Side-chain edits in a nanobody designed against RelE

The target was RelE, the toxin of a bacterial addiction module. The modelled site combined an exposed strand and the helix following it, near the N terminus, with one face of a long C-terminal helix.

Target sequence: MDYFGFTETQRFVKRAENLLGADVVSEIQLYLCKYPDDGAVIPASSGIRKLRWSASGRGKRGGARIIYYFADIAGRILLLDIYAKNEKENLAAKDLRELKNAVDFWLGEIEKSGEIR

Starting nanobody sequence: QVQLVESGGGSVQAGGSLRLSCAASGNTSSVKIMGWFRQAPGKEREGVAALPTKFELLYYADSVKGRFTVSLDNAKNTVYLQMNSLKPEDTALYYCAASRKISRGFWREPEEYDYWGQGTQVTVSA

Modelled complex:
């Protein structure tokens, strides 16, 4: 049984597989079970974090950025997005607003259900 | 007002893969969540996977997590279920379902869904 409950967006899953291959989501989940707050909080994001990711054993592909939210008290993590480090420097304000809305929606579901889904 | 048509069922041996499709038509803009259910003989219908049409958060039953992937193509109003590493216990009639309302935390409850497909059979032999 996982130490944290994970939820992913469809965008995250598709992009992670495209960028880093089929097993990477599990690798990210295992890492975040050990270091759930390792990603730095993005300014003005209400707790959304950005984690720098280097895929071990993937050669010279370069790094990726994982965008996620750690609901500490609930013991749950939402994997929101991923992109290559050379794809963009920072999230645009419009994109960050949409991610904040997704987090708010997800937190509301956790609060009402009280369970990992 | 919303019609759901499943396809992609069939027979495979254990360890195999199948991909189910569910095309939605009619007043599809009213749909807030789509999902997959299954029912084996003598058992109750159970939720397998679902995703809201907004934000597209992915929900799975514990028994299929890591093996099944639900996805949505909003442009085609089609939800898919990719089933990998199939086991004999996955044998069931699989139904596509849709709801005009999101009842938070209850995605796996059949009574929360307004529209249903006719089902497509998946048979996994040992």
């Amino acid at each position: 049984m996982d130490y944290f409950g994970f939820t992913e967006t469809q965008r995250f899953v598709k992009r992670a597989e495209n960028l880093l291959g089929a097993d990477v989501v599990s690798e990210i989940q295992l890492y975040l079970c050990k270091y759930p707050d390792d990603g730095a909080v993005i300014p003005a994001s209400s707790g959304i974090r950005k984690l720098r990711w280097s895929a071990s054993g993937r050669g010279k592909r370069g790094g990726a950025r994982i965008i996620y939210y750690f609901a500490d008290i609930a013991g749950r993590i939402l994997l929101l997005d991923i992109y290559a480090k050379n794809e963009k420097e920072n999230l645009a304000a419009k994109d960050l607003r949409e991610l904040k809305n997704a987090v708010d929606f997800w937190l509301g579901e956790i609060e009402k259900s009280g369970e990992i889904r | 007002q919303v019609q759901l048509v499943e396809s992609g069922g069939g027979s495979v041996q254990a360890g195999g893969s199948l991909r189910l499709s569910c095309a939605a038509s009619g007043n599809t803009s009213s749909v807030k969540i789509m999902g997959w259910f299954r029912q084996a003989p003598g058992k109750e219908r159970e939720g397998v996977a679902a995703l809201p049409t907004k934000f597209e958060l992915l929900y799975y039953a514990d028994s299929v997590k890591g093996r099944f992937t639900v996805s949505l193509d909003n442009a085609k109003n089609t939800v898919y279920l990719q089933m990998n590493s199939l086991k004999p216990e996955d044998t069931a009639l699989y139904y596509c379902a849709a709801s005009r309302k999101i009842s938070r935390g209850f995605w796996r409850e059949p009574e929360e869904y307004d529209y249903w497909g006719q089902g497509t059979q998946v048979t996994v032999s040992a």

Residues are numbered sequentially along each chain, without an antibody numbering scheme. All structures, and all judgements of whether an edit raised, lowered or preserved binding, were computed rather than measured.

In the starting model, the binder's CDR2 formed backbone hydrogen bonds with target E8 and Q10 and laid nonpolar side chains against target L78, F105 and W106. CDR3 reached the far end of the long helix. Each trial edited the best design so far, called the incumbent, and was compared with it.

Trial 1 combined L51G and F55G in CDR2. Relative to the incumbent, the pair was predicted to weaken the association with the target greatly. Binder L51 had only grazed target Q10, whereas binder F55 had rested on target N101, A102 and F105. The variant could not be placed reliably. Glycine removes packing surface and loosens the backbone, and either effect may have contributed.

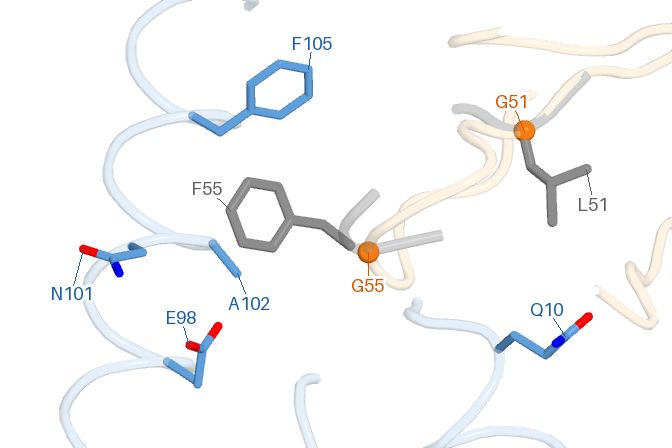
L51G and F55G laid onto the earlier pose near target Q10, N101, A102 and F105, with old side chains gray, new ones orange and target residues blue. Here and below, any dashes link polar atoms that lie close in one sampled model; a bond that most other predictions lack is treated as absent in the text.

Trial 2 paired F55H with L57G. The model indicated a much weaker interface and gave no dependable pose. Binder L57 had sat against target L78, F105 and W106, a hydrophobic patch that glycine cannot fill. Histidine kept a ring at position 55 but made it smaller and more polar. Both edits plausibly reduced nonpolar contact, although their shares could not be separated.

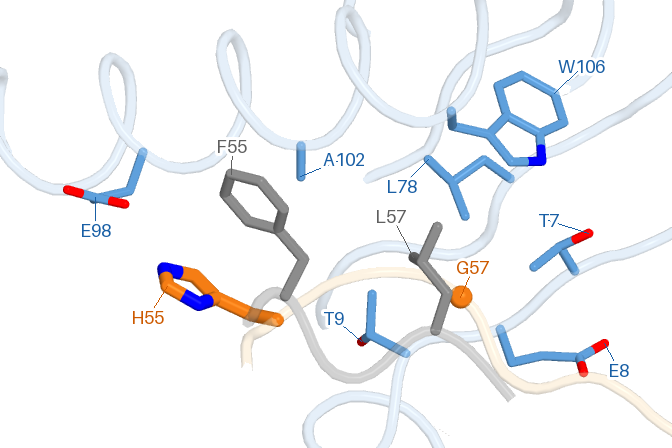
F55H and L57G laid onto the earlier pose near target L78, A102 and W106.

Trial 3 made the single CDR3 edit W107S. The variant was classed as strongly affinity-lowering in the prediction. Binder W107 had made no consistent contact with the target, yet the serine variant had no well-defined placement. The contacts did not explain this result.

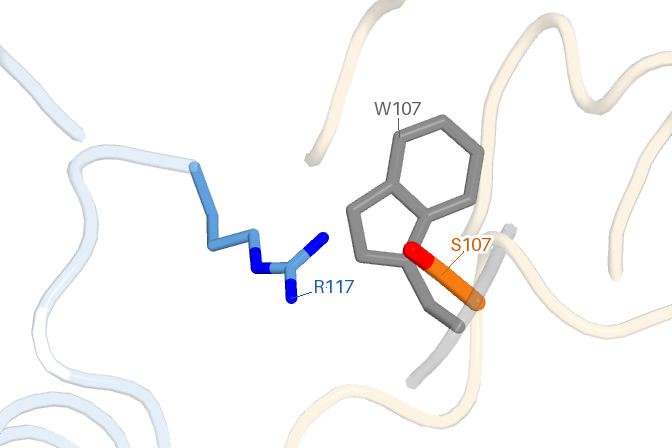
W107S laid onto the earlier pose near target R117.

Trial 4 introduced F55Y. Compared with the incumbent, it strengthened the predicted association and was carried forward. The tyrosine lay on target N101, A102 and F105, just as the phenylalanine had. A flat ring suits this mostly nonpolar helix surface, but the added hydroxyl formed no identified hydrogen bond, so the source of the gain was unclear.

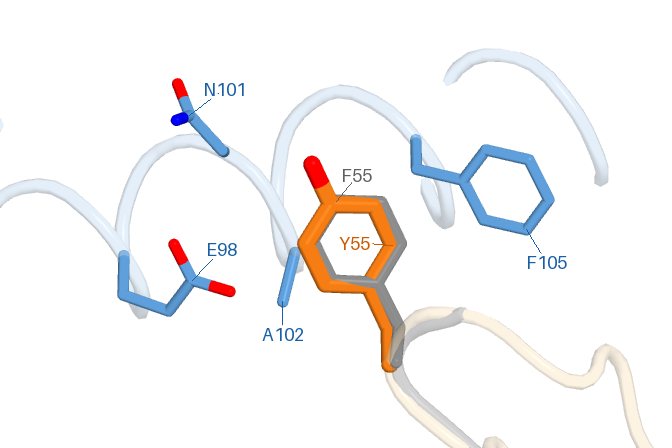
F55Y beside target E98, N101, A102 and F105.

Trial 5 combined L58F and Y59D. According to the model, the interface was greatly weakened. Binder L58 had paired its backbone with target E8 and packed against target T9, Q10 and V13, while binder Y59 had touched target T7. No reliable pose remained. Phenylalanine may have crowded the strand pairing, and aspartate may have been disfavored near acidic target residues such as E109.

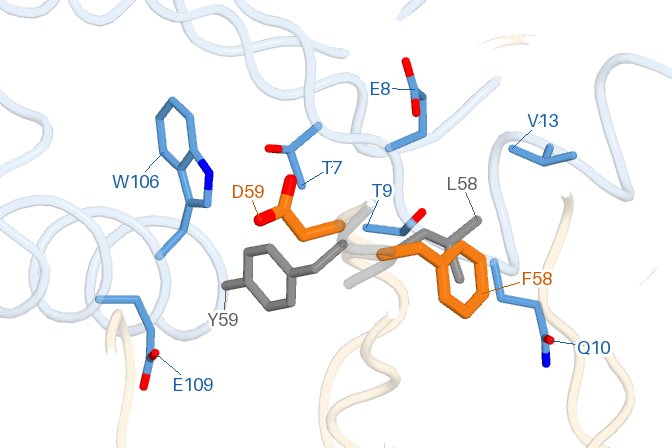
L58F and Y59D laid onto the earlier pose near target T7, E8, T9, Q10 and V13.

Trial 6 tested Y55R with L57F. The variant was rated as sharply lowering the predicted affinity, and its position on the target was unresolved. Arginine put a flexible, charged chain in place of the ring covering target N101, A102 and F105. Phenylalanine kept position 57 hydrophobic, but may have been too broad for the space beside target L78, F105 and W106.

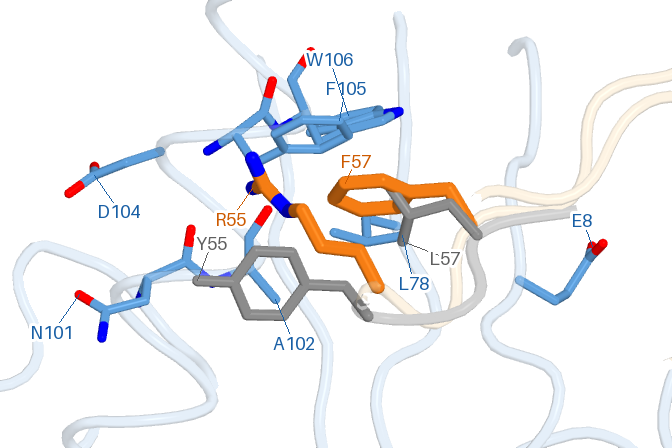
Y55R and L57F laid onto the earlier pose near target L78, N101, A102, F105 and W106.

Trial 7 joined Y55F to the CDR3 edit R108S. Against the incumbent, the computed association was far weaker, with no trustworthy pose. Binder R108 had formed a salt bridge with target E115, which short, neutral serine cannot reproduce. Because phenylalanine at position 55 had packed on the helix in the starting design, suspicion fell on R108S, although it was not tested alone.

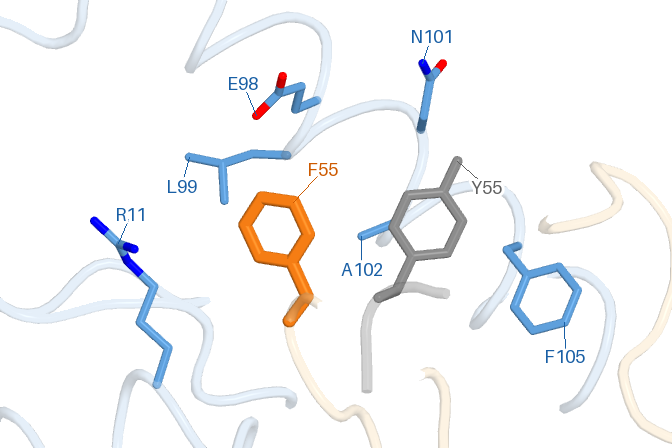
Y55F near target N101, A102 and F105.

Trial 8 changed the neighboring residues by L57F and L58E. The model predicted a severely weakened interface and did not settle on a placement. The larger ring again replaced the leucine facing target L78, F105 and W106. Glutamate brought a negative charge to where binder L58 had covered target T9, Q10 and V13, close to the acidic target E8. Poor fit, charge repulsion or both could have been responsible.

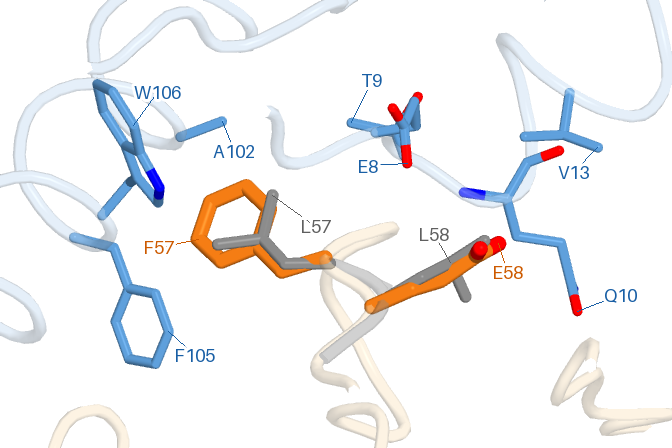
L57F and L58E laid onto the earlier pose near target E8, Q10, V13, F105 and W106.

Trial 9 combined P52S and L57Y. The prediction marked this variant as strongly affinity-lowering. Binder S52 lost the contact that proline had made with target F105. Binder Y57 retained the leucine's partners, additionally reached target T7, T9 and A102, and hydrogen-bonded to the A102 backbone. However, binder K65 lost its hydrogen bond to the target F6 backbone, and CDR3 lost contacts with target E109 and K112. The bulkier ring may have gained local contacts while shifting the rest of the binder.

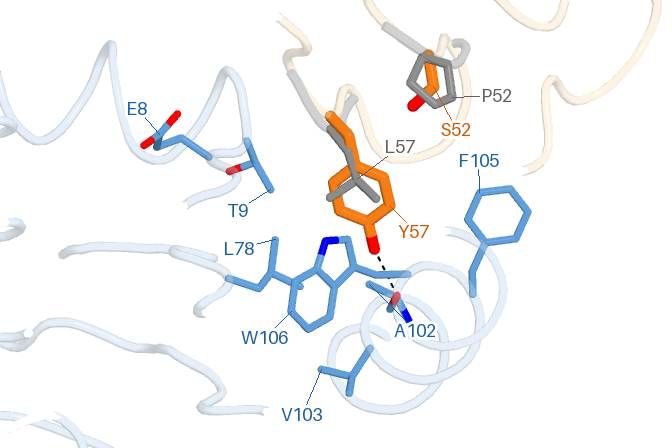
P52S and L57Y near target T9, L78, A102, F105 and W106.

Trial 10 paired E56P in CDR2 with G105H in CDR3. Relative to the incumbent, the modelled association weakened greatly, and no credible pose emerged. Binder E56 had hydrogen-bonded to target Q10, including backbone to backbone, and binder G105 had bonded through its backbone to target E109. Proline lacks an amide hydrogen and histidine adds bulk where there was none, so either could have disrupted these close approaches.

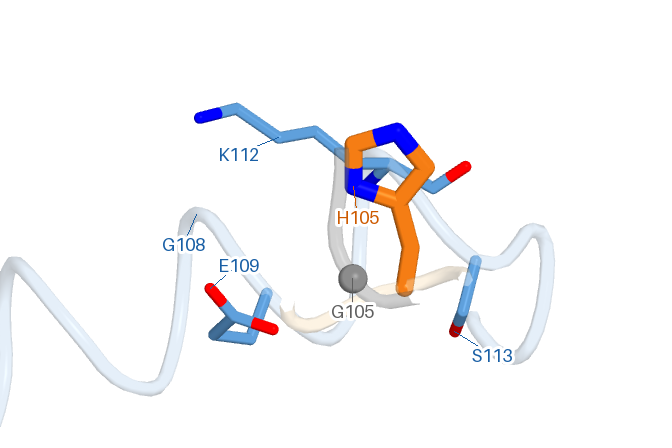
G105H laid onto the earlier pose near target G108, E109, K112 and S113.

Trial 11 made the edit L57S. The model reported a much weaker interface, again without a dependable placement. Serine is small and polar, and probably could not replace the leucine's packing on target L78, F105 and W106. This single edit showed that a change at position 57 was enough to undo the predicted complex.

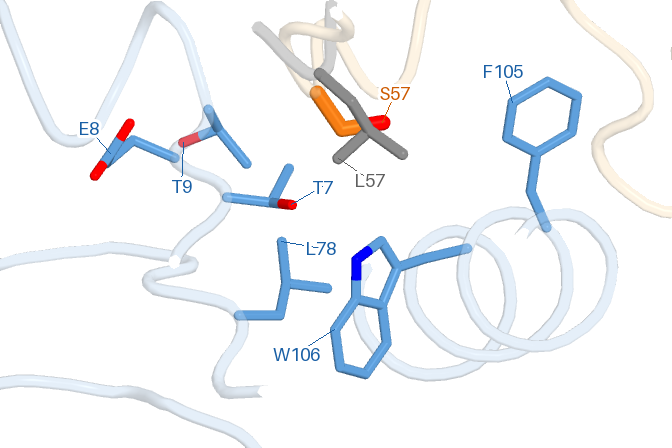
L57S near target L78, F105 and W106.

Trial 12 combined P52V in CDR2 with I102L in CDR3. The variant was predicted to be affinity-enhancing and became the incumbent. Both positions packed on target F105 before and after, with aliphatic side chains suited to its ring. Binder Y59 gained packing on target W106 and E109. Binder E56 exchanged a hydrogen bond to target Q10 for one to the target R11 backbone, while keeping its backbone pairing. The pair may have seated the binder better, but neither edit could be credited individually.

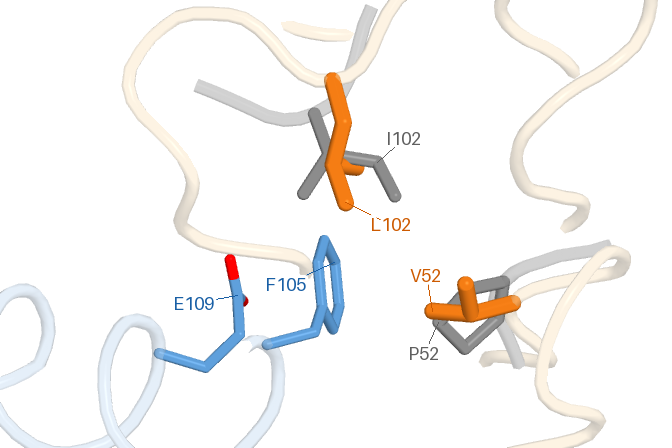
P52V and I102L near target F105 and E109.

Trial 13 introduced L58I. Compared with the incumbent, it greatly weakened the predicted association. Leucine had formed a backbone hydrogen bond with target E8 and packed on target E8, T9 and Q10, whereas isoleucine retained only the Q10 contact. Binder E56 also lost its bond to target R11, and binder L57 left target L78. Since the two side chains are isomers, branching nearer the backbone probably disturbed the fit along the strand.

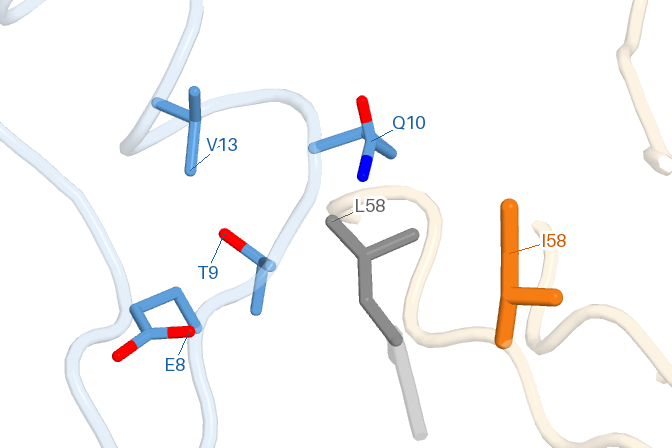
L58I beside target E8, T9, Q10 and V13.

Trial 14 tested Y55F alone. The model left the interface at about the same strength, and the incumbent kept its tyrosine. Either ring packed on target N101, A102 and F105. The advantage of tyrosine in trial 4 therefore appeared to depend on the surrounding sequence, with the aromatic ring being the shared feature.

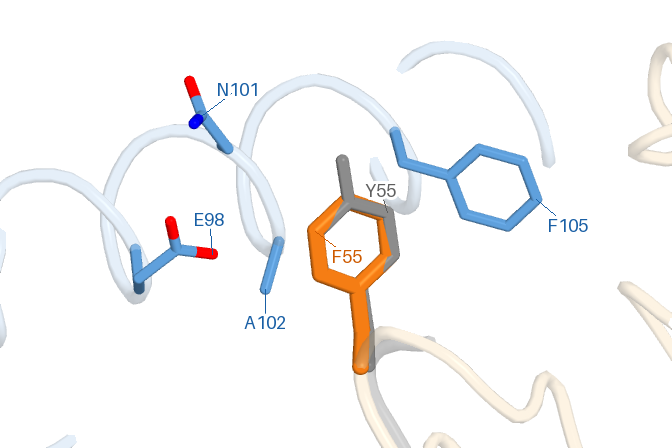
Y55F beside target E98, N101, A102 and F105.

Trial 15 combined R104Y and W107S in CDR3. The variant was classed as raising the predicted affinity, and both edits were carried forward. Binder R104 had only brushed target K112, a like charge, whereas tyrosine lay across target F105, G108, E109 and K112. The absence of a side chain at target G108 plausibly left room for the ring. Binder S107 hydrogen-bonded to target E109, which tryptophan had scarcely reached, and binder F106 gained packing on target F105 and E109. W107S alone had been highly unfavorable in trial 3, so its effect apparently depended on R104Y or on the edits accepted in between.

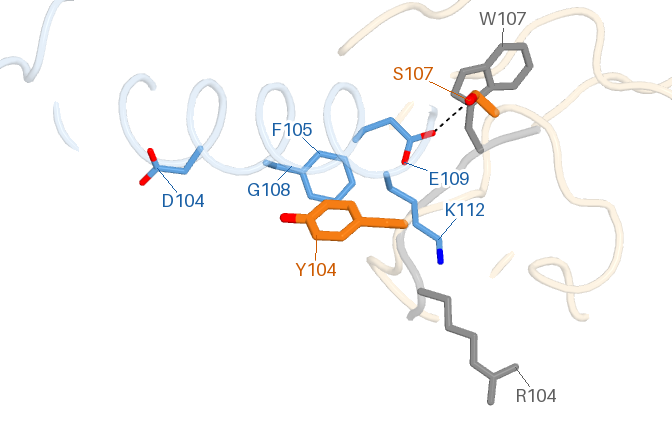
R104Y and W107S near target F105, G108, E109 and K112, with the old binder laid onto the new pose.

Trial 16 paired F106K with R108E. Relative to the incumbent, the computed association was weaker. Binder F106 had packed on target F105 and E109, but lysine made only marginal contact with E109 despite its opposite charge. Binder R108 had hydrogen-bonded to the target S113 backbone, whereas glutamate held no lasting contact. Losing the aromatic surface, the hydrogen-bond donor or both probably accounted for the decline.

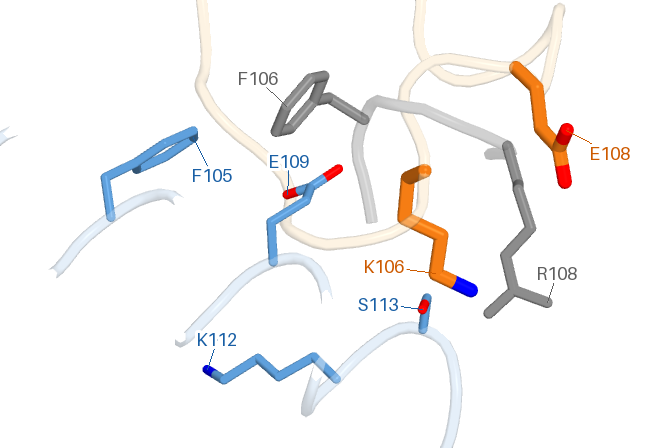
F106K and R108E near target F105, E109, K112 and S113.

The best design overall came from trial 15 and carried P52V, F55Y, I102L, R104Y and W107S. It was predicted to bind far better than the starting nanobody, and its interface was modelled with confidence.

Final nanobody sequence: QVQLVESGGGSVQAGGSLRLSCAASGNTSSVKIMGWFRQAPGKEREGVAALVTKYELLYYADSVKGRFTVSLDNAKNTVYLQMNSLKPEDTALYYCAASRKLSYGFSREPEEYDYWGQGTQVTVSA

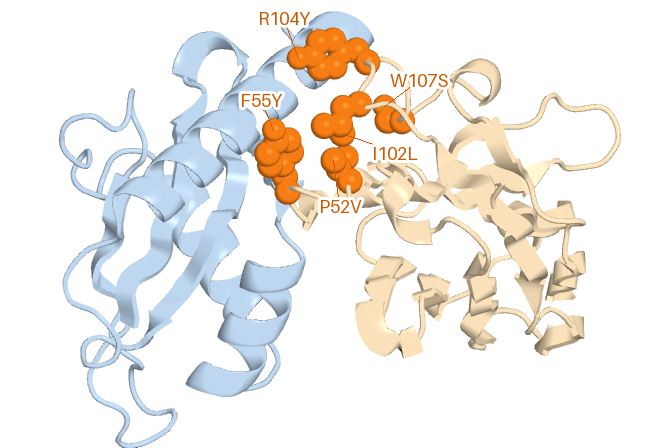
The final complex, with the target pale blue, the binder pale orange and side chains that differ from the start as orange spheres.

The predictions favored a binder that surrounded target F105 with nonpolar side chains: aliphatic at positions 52, 57 and 102, and aromatic at 55, 104 and 106. Leucine was preferred at both 57 and 58, where every variant with a replacement fared far worse, and backbone pairing of binder E56 and L58 with target Q10 and E8 appeared to anchor CDR2. Along the helix, the favored design engaged target E109 through binder Y59, G105 and, in the edited loop, S107, and kept R108 as a hydrogen-bond donor near target S113. The predictions argued against shrinking or reshaping the two leucines and, less certainly because the edits came in pairs, against proline at 56, bulk at 105, loss of R108 and charged residues in place of the interface rings.